The target is a SHOCT domain-containing protein from Eubacteriales, possibly one domain of a longer chain. The site combines a strand spanning T105 to T111, a helix running from K140 to Y148, and the loop that follows.

Target sequence: MELIDALNETYELRRKNFMFKLTGALYRPFRQEYDACVSMFLPSESITFACRMAASFYPAGFASYRYNPSDEVYGTLMVSNARIFFCRYSDKRSFSYEISADDITDVYYDTDPKEAYLRVNGRNIVFVIHDELAVVERLKKAVDELRYAQPEPEAAAPIQTNPADNMDQITEAIKNLKSLLDLGAITQEEFDAKKKQLLGL

The binder is a 119-residue nanobody, numbered sequentially rather than by an antibody scheme.

Starting sequence: QVQLQESGGGLVQAGGSLRLSCAASGIIFGLDAMAWYRQTPGKQRERIAIIVSSGKAFYVDSVKGRFTISRDDAKNTMYLQMNSLIPEDTAVYYCNLKESRRDREDDFWGRGTQVTVSS

In silico complex, binder last:
């Protein structure tokens, strides 16, 4: 599926109420963000979900008790046959996060009639999504296809991560944490604690 | 409270077919993934088929093309159609539900049903 087709599919899932008329521009990436997203795909990679939406990001071990709607940022969330990833472009900063299929440790999902909450836990980073039920249901389906297409590992075998594979995600997490500090969204104490955790100190 | 009940196992000649059913109570499948595992004595349980809520299914190579997993969410039931059975398919077959609600992922298991394939 092409990126534009995936974006249009999820755009059509959005409720077209009065609030959508006020905020609908947030659900379409502008040209530079779209182009950045296209450039991230490997030639063999196929997309199964894309949506411009709010998401929040936390270091492993914090997300379940520290979810805060004010941590949310808008960008393009994508699922492929290899990973879940998020790309944000803005004039002041651009960043991306990803969790590969074999780095997903667990998924939490809960709903009410209008909205749903999805948490995708990776080894180093956690994605948290709270959004309209129809969009998050579609995302949950894509995430399940991603993680269960993989062969089940042998029981009790420790999962090994290559430290080099994690460094870009750790670097990006620290850059985003610094950005939150600079914007006043977190305190210096929170920044230092989260940075220490991300670095394994 | 959550119960998964397998049925449809038994003795069958090589080359034959069986259809396993897994009925759930105390839970509605919803967006949960459902799987079939099998276990022979002395070996670990192996996931042989899984179906997600989109209806997409994945199989291990040893059963691909012979087994078909399906789900009927209206009946709260999952199925495994087993064709072209061979003696190596002899095992206890378990139904599995991978619930991701509440605070953590939980697996729920059936009690198992014996499938025996005679040569």
């Amino acid at each position: 599926m092409e990126l534009i087709d995936a974006l249009n599919e999820t755009y059509e899932l959005r409720r077209k109420n009065f609030m959508f008329k006020l905020t609908g521009a947030l659900y379409r990436p502008f040209r530079q963000e779209y182009d950045a997203c296209v450039s991230m795909f490997l030639p063999s990679e196929s997309i199964t979900f894309a949506c411009r939406m709010a998401a929040s990001f936390y270091p492993a071990g914090f997300a379940s008790y520290r979810y805060n709607p004010s941590d949310e940022v808008y960008g393009t969330l994508m699922v492929s046959n290899a990973r879940i990833f998020f790309c944000r472009y803005s004039d002041k900063r651009s960043f991306s996060y990803e969790i590969s299929a074999d780095d997903i440790t667990d998924v939490y999902y809960d709903t009410d009639p209008k909205e749903a909450y999805l948490r995708v836990n990776g080894r180093n980073i956690v994605f948290v999504i709270h959004d309209e039920l129809a969009v998050v249901e579609r995302l949950k389906k894509a995430v399940d296809e991603l993680r269960y297409a993989q062969p089940e590992p042998e029981a009790a075998a420790p999962i090994q991560t290559n430290p080099a594979d994690n460094m870009d995600q750790i670097t990006e997490a620290i850059k985003n944490l610094k950005s939150l500090l600079d914007l006043g969204a977190i305190t210096q104490e929170e920044f230092d604690a989260k940075k220490k955790q991300l670095l394994g100190l | 409270q959550v119960q998964l009940q397998e049925s449809g196992g038994g003795l069958v000649q090589a080359g034959g077919s069986l259809r396993l059913s897994c009925a759930a109570s105390g839970i509605i499948f919803g967006l949960d993934a459902m799987a079939w595992y099998r276990q022979t004595p002395g070996k670990q349980r192996e996931r042989i088929a899984i179906i997600v809520s989109s209806g997409k299914a994945f199989y291990v190579d040893s059963v691909k093309g012979r087994f078909t997993i399906s789900r009927d969410d209206a009946k709260n039931t999952m199925y495994l159609q087993m064709n072209s059975l061979i003696p190596e398919d002899t095992a206890v077959y378990y139904c599995n539900l991978k619930e991701s609600r509440r605070d953590r992922e939980d697996d729920f298991w059936g009690r198992g049903t014996q499938v025996t394939v005679s040569s």

Every structure here, and every gain, loss or tie, is a computational estimate rather than a measurement. Each trial mutates the working design, the best so far.

## Trial 1

L31→F in CDR1 and F58→H in CDR2 together improve predicted affinity. L31 touched target Y109, E137 and K140, whereas F31 makes no steady contact. H58 stays against target Y148 and A149 but leaves E145. Elsewhere, binder R101 gains a backbone hydrogen bond with target Y109, while binder S54 loses its contacts. The new bond may help, but neither mutation can be credited alone. Both enter the working design.

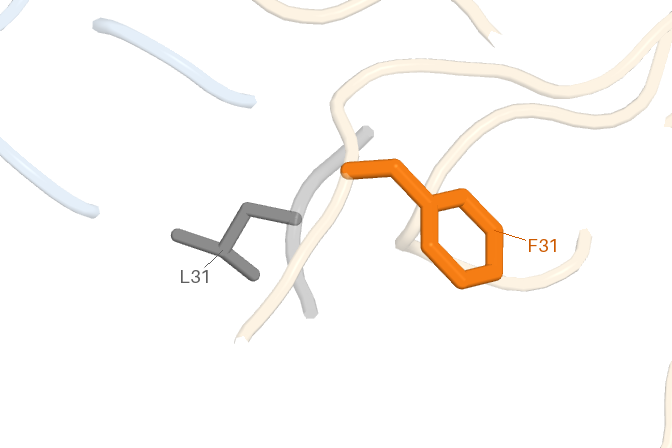
L31→F, with the old binder overlaid on the new pose, the old side chain gray and the new orange; target residues, blue in close-ups, are too distant to appear. These views use one predicted model apiece and draw its polar contacts as dashes; the text counts only contacts that most of the models share.

## Trial 2

Carrying S100→L, R102→Y and E105→M in CDR3, the binder is predicted to attach far less firmly. No reliable pose emerges. S100 hydrogen-bonded to the backbone of target V107, R102 lay against target D110, and E105 formed a salt bridge with target R147. Losing a hydroxyl and both charges plausibly loosens this loop from the strand. None is kept.

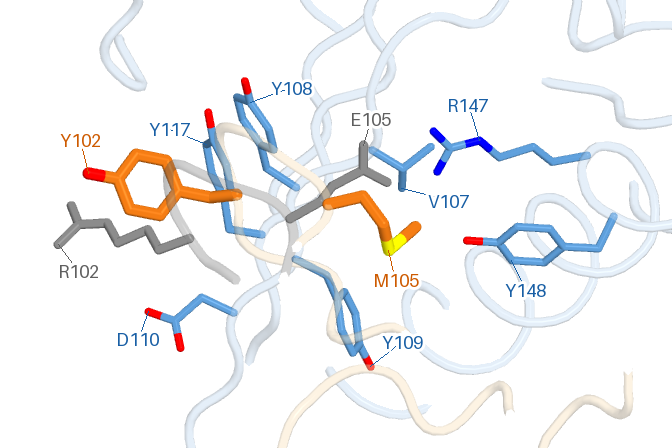
R102→Y and E105→M, overlaid on the earlier pose near target D106's neighbor V107, Y109, D110 and R147.

## Trial 3

V52→I and K56→S in CDR2, with R102→F in CDR3, probably make a much worse binder, by prediction. I52 adds target E145 to valine's contacts with D144 and Y148. S56 replaces a salt bridge to target E145 with a hydrogen bond. F102 rests on target D110 and Y117, but the backbone bonds from binder 101 and 102 to target Y109 disappear. Losing that strand pairing may outweigh the added packing. The set is dropped.

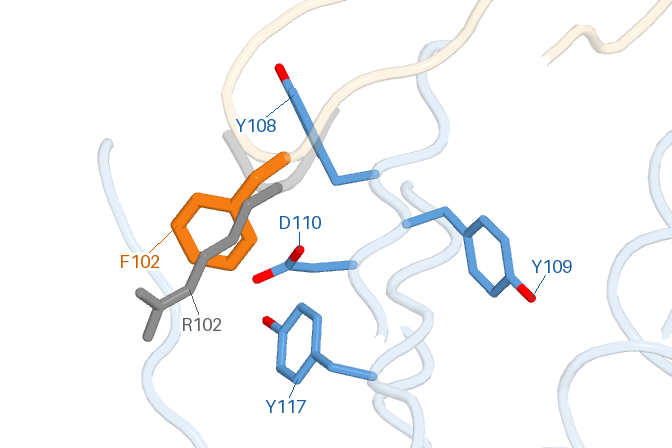
R102→F beside target Y108, Y109, D110 and Y117.

## Trial 4

Compared with the working design, V52→K and K56→N produce far looser predicted binding. The binder has no convincing placement. V52 sat against target D144 and Y148, and K56 paired with target E145. Although the helix is acidic here, moving the positive charge to 52 does not compensate, perhaps because that position needs nonpolar packing. Neither is retained.

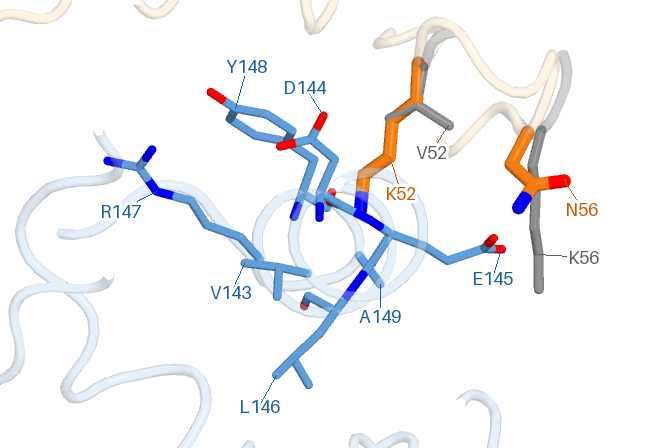
V52→K and K56→N, overlaid on the earlier pose near target D144, E145 and Y148.

## Trial 5

It would seem that H58→V and S100→I leave predicted affinity much lower. The pose becomes uncertain. Valine is shorter than the histidine that reached target Y148 and A149, and isoleucine cannot reproduce serine's side-chain hydrogen bonding beside target V107. Either could be responsible, and both are discarded.

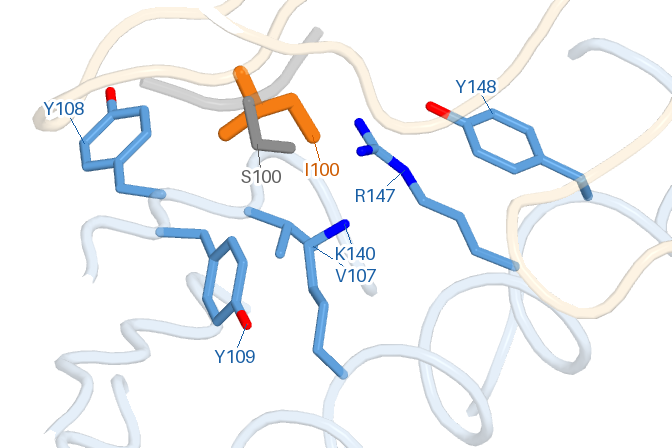
S100→I, overlaid on the earlier pose near target V107, Y108 and Y109.

## Trial 6

Modelling places D32→R in CDR1, with V52→Y and S100→Y, far below the working design. No dependable pose remains. D32 formed a salt bridge with target K140, though it also sat near the like-charged D144; arginine reverses both relationships. The tyrosines may crowd the spaces that valine and serine filled against the helix and strand. The working design stands.

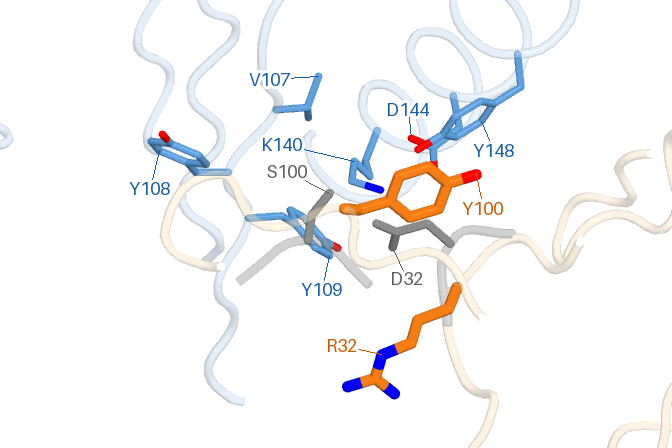
S100→Y and D32→R, overlaid on the earlier pose near target V107, Y108, K140 and D144.

## Trial 7

D32→W and E105→R sharply weaken predicted affinity. The complex no longer takes a clear shape. The original acids paired with target K140 and R147, respectively, and both salt bridges are forfeited. Arginine at 105 might suit the nearby target D106, but it would also face R147, a likely repulsion. Both are set aside.

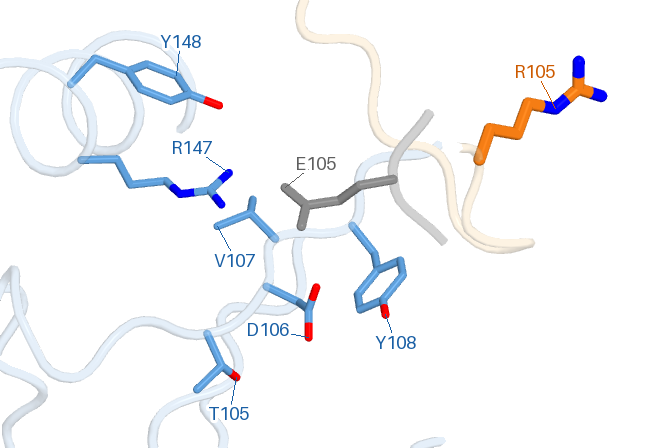
E105→R beside target D106, Y108 and R147.

## Trial 8

With V52→N and the CDR3 mutation R101→Q, the binder is expected to attach much less firmly. Its placement is unresolved. Asparagine puts a polar amide where valine met target D144 and Y148. R101 bonded to target Y109 through its backbone, which glutamine could also do, so suspicion leans toward position 52, without proof. Neither goes forward.

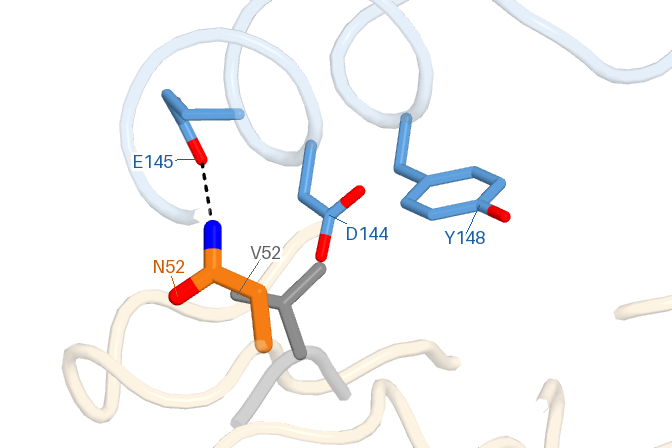
V52→N beside target D144, E145 and Y148.

## Trial 9

V52→E, S100→I and E105→N yield what is predicted to be a far poorer binder. There is no trustworthy pose. Glutamate at 52 would bring negative charge toward target D144 and E145. Meanwhile, position 100 loses the hydroxyl near target V107, and 105 loses the charge that paired with target R147. All are plausible costs, and the set is dropped.

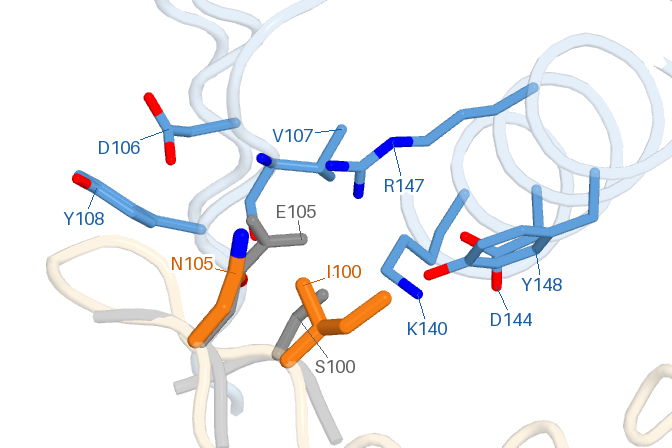
E105→N and S100→I, overlaid on the earlier pose near target D106, V107, Y108 and R147.

## Trial 10

Against the working design, S100→I and E105→P give much looser computed binding. No stable arrangement is found. Both remove polar side chains that held CDR3 to target V107 and R147, and proline also restricts the backbone, possibly bending the loop away. Neither is kept.

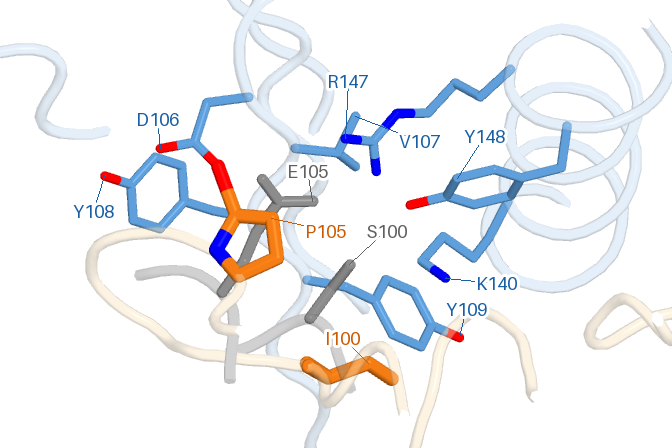
E105→P and S100→I beside target D106, V107, Y108 and R147.

## Trial 11

S100→I, R102→L and D103→E, all in CDR3, appear to leave predicted affinity far lower. The binder cannot be placed with confidence. D103 only grazed target Y108, so lengthening it seems the mildest change. Replacing the serine near target V107 and the arginine beside target D110 with hydrophobic residues is the likelier cost. The working design is unchanged.

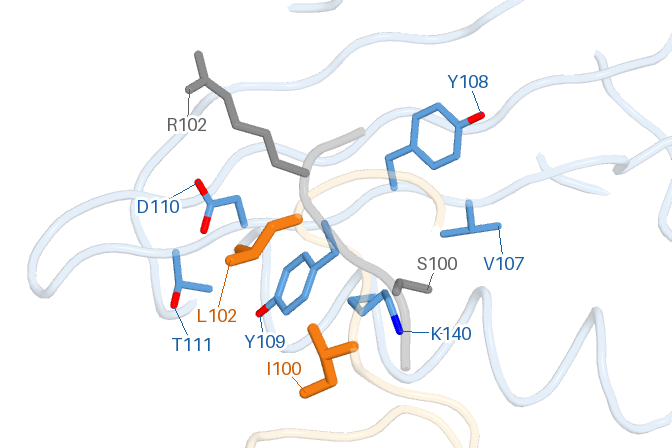
R102→L and S100→I, overlaid on the earlier pose near target V107, Y109 and D110.

## Trial 12

The calculation puts R101→E, D103→S and E105→K far beneath the working design. The pose is again undefined. R101 met target Y109 through its backbone and D103 hardly touched the target, so the clearest loss is at 105, where lysine would confront target R147 with a like charge. Reversing the charge at 101 could also disturb the loop. None carries forward.

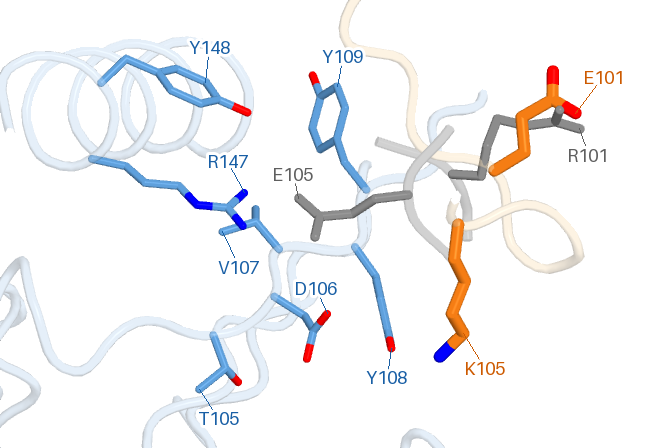
E105→K and R101→E, overlaid on the earlier pose near target D106, Y109 and R147.

## Trial 13

I50→V and H58→L in CDR2 weaken predicted affinity. V50 still touches target Y148, and L58 still touches Y148 and A149. Binder S54 and E105 even gain hydrogen bonds, to target E145 and the V107 backbone. The contacts do not explain the decline, though a smaller residue at 50 and no ring at 58 may fit the tyrosine less closely. Both are discarded.

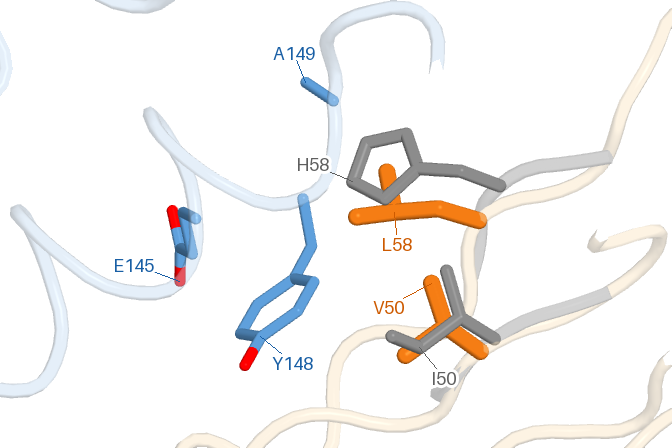
H58→L and I50→V beside target E145, Y148 and A149.

## Trial 14

Carrying D32→N, D103→E and E105→A, the binder is predicted to hold far less firmly. No credible pose results. Asparagine keeps the shape of D32 but not its charge toward target K140, while alanine removes the salt bridge to target R147. The acid retained at 103, previously at the fringe of target Y108, apparently cannot compensate. The set is not kept.

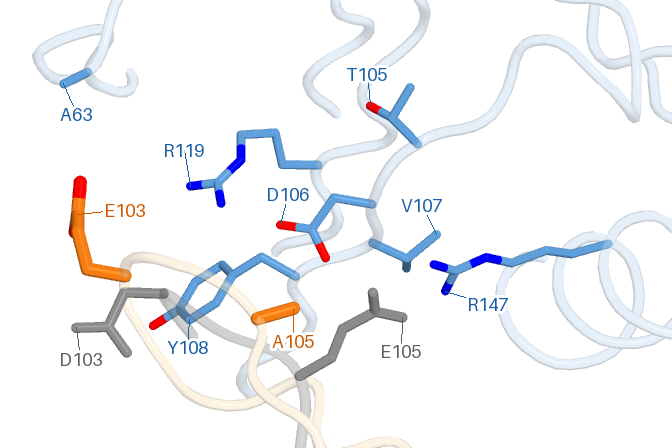
E105→A and D103→E near target D106, Y108 and R147.

## Trial 15

F29→N in CDR1, V52→L and D103→F give a predicted much better binder. Position 29 has no steady contact before or after, and F103, like the aspartate, only brushes target Y108. L52 stays on target Y148 and shifts from D144 to E145. Binder E105 gains a hydrogen bond to the target V107 backbone, although it and S100 stop packing against Y108.

Leucine may fit the helix better, being nonpolar and branching farther from the backbone than valine or isoleucine. Still, these modest changes do not explain so large a gain or single out its source. All three join the working design.

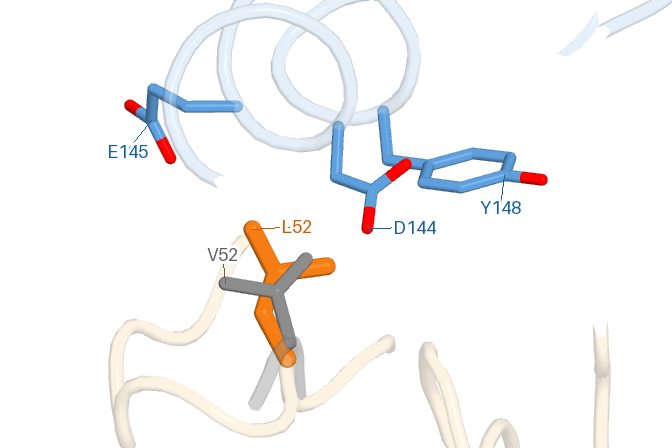
V52→L beside target D144, E145 and Y148.

## Trial 16

Relative to the new working design, G30→S and A33→P in CDR1, with R101→N, produce tighter predicted binding. Position 30 stays out of contact, while P33 now lightly touches target K140, D144 and Y148. N101 preserves the backbone bond to target Y109, so that bond does not require arginine.

Binder F31 now packs against target Y109 and hydrogen-bonds through its backbone to K140, and L52 shifts back to target D144. Binder D32 loses both its salt bridge to K140 and its unfavorable closeness to D144. Replacing glycine and adding proline may stiffen CDR1 in a useful shape. All three are carried forward.

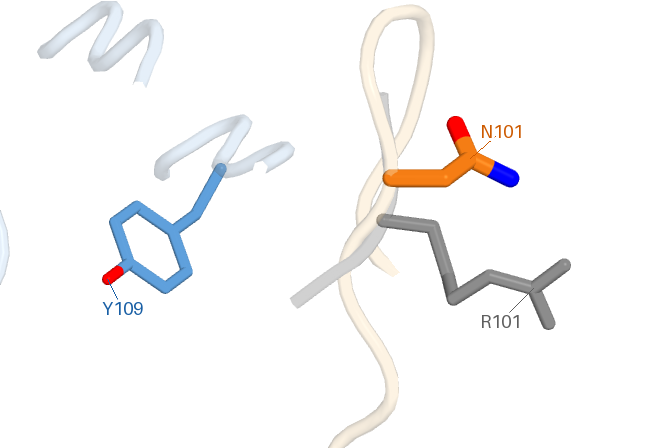
R101→N beside target Y109.

## Trial 17

It would seem that F31→Y and the CDR2 mutation S54→G leave predicted affinity about where it was. Y31 keeps the contacts with target Y109 and K140 and adds T111. G54 loses target K141, which binder S53 picks up, and binder S100 loses its hydrogen bonds to the strand. Gains and losses may cancel. The working design stays.

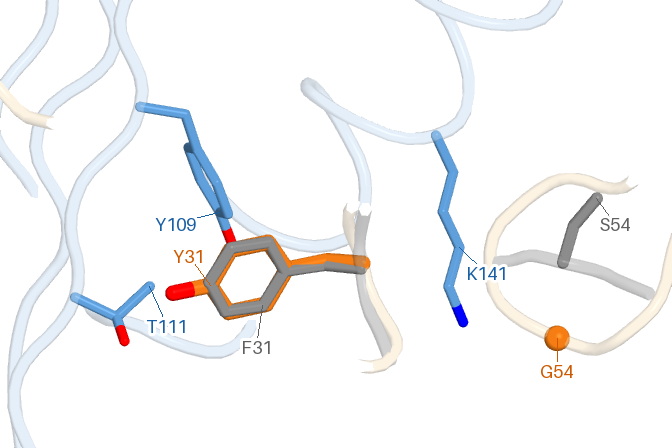
F31→Y and S54→G near target Y109, T111 and K141.

## Trial 18

F31→L, with K98→G and E105→D in CDR3, is computed to fall far below the working design. No reliable pose survives. Leucine gives up the ring against target Y109, though it made contact there in the starting design. Glycine removes the side chain lying on target Y148. Aspartate keeps the charge at 105 but may be too short to reach both target R147 and the V107 backbone. None is adopted.

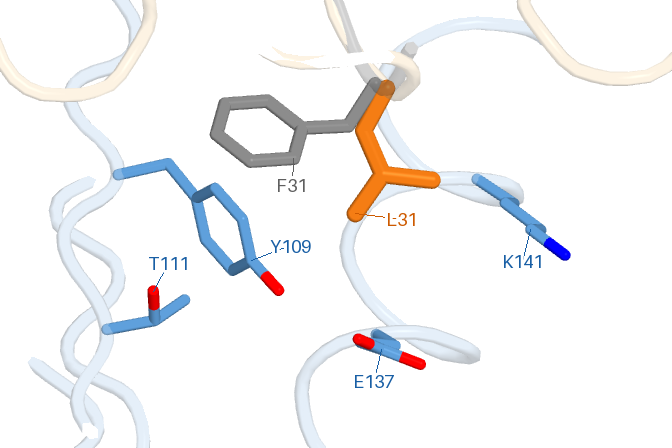
F31→L near target Y109, T111, E137 and K141.

## What the predictions favor

The best design is the one from trial 16, with far stronger predicted binding than the start and a confidently modelled interface. It carries F29→N, G30→S, L31→F, A33→P, V52→L, F58→H, R101→N and D103→F.

Final sequence: QVQLQESGGGLVQAGGSLRLSCAASGIINSFDPMAWYRQTPGKQRERIAIILSSGKAHYVDSVKGRFTISRDDAKNTMYLQMNSLIPEDTAVYYCNLKESNRFREDDFWGRGTQVTVSS

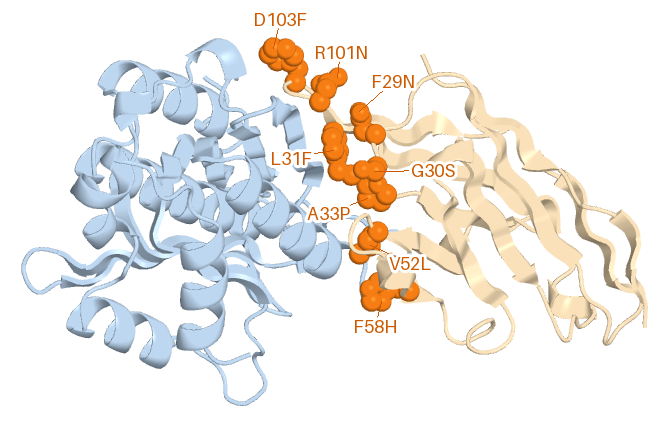
The final complex, with the target pale blue, the binder pale orange and side chains that differ from the start as orange spheres.

On the target helix, the predictions favor surrounding Y148 with binder I50, L52, H58 and K98, with H58 also hydrogen-bonding to target E145. Position 52 does best with leucine; variants with charged, polar or aromatic residues there fare much worse, as does the one with isoleucine. Binder framework residues Y37 and R47, never varied, hold target E152 by a hydrogen bond and a salt bridge.

Along the target strand, they favor polar contacts from CDR3: a small hydroxyl at 100 for the V107 and Y109 backbones, backbone pairing from 101 to Y109, arginine at 102 beside D110, and glutamate at 105 for R147. Binder F103 rests on target S64, and binder position 31 accepts either phenylalanine or tyrosine against target Y109.

Since mutations always come in groups, these preferences are inferences. The clearest things to avoid are bulky side chains at binder 100 and any replacement of binder E105, as every variant with either change loses its modelled pose.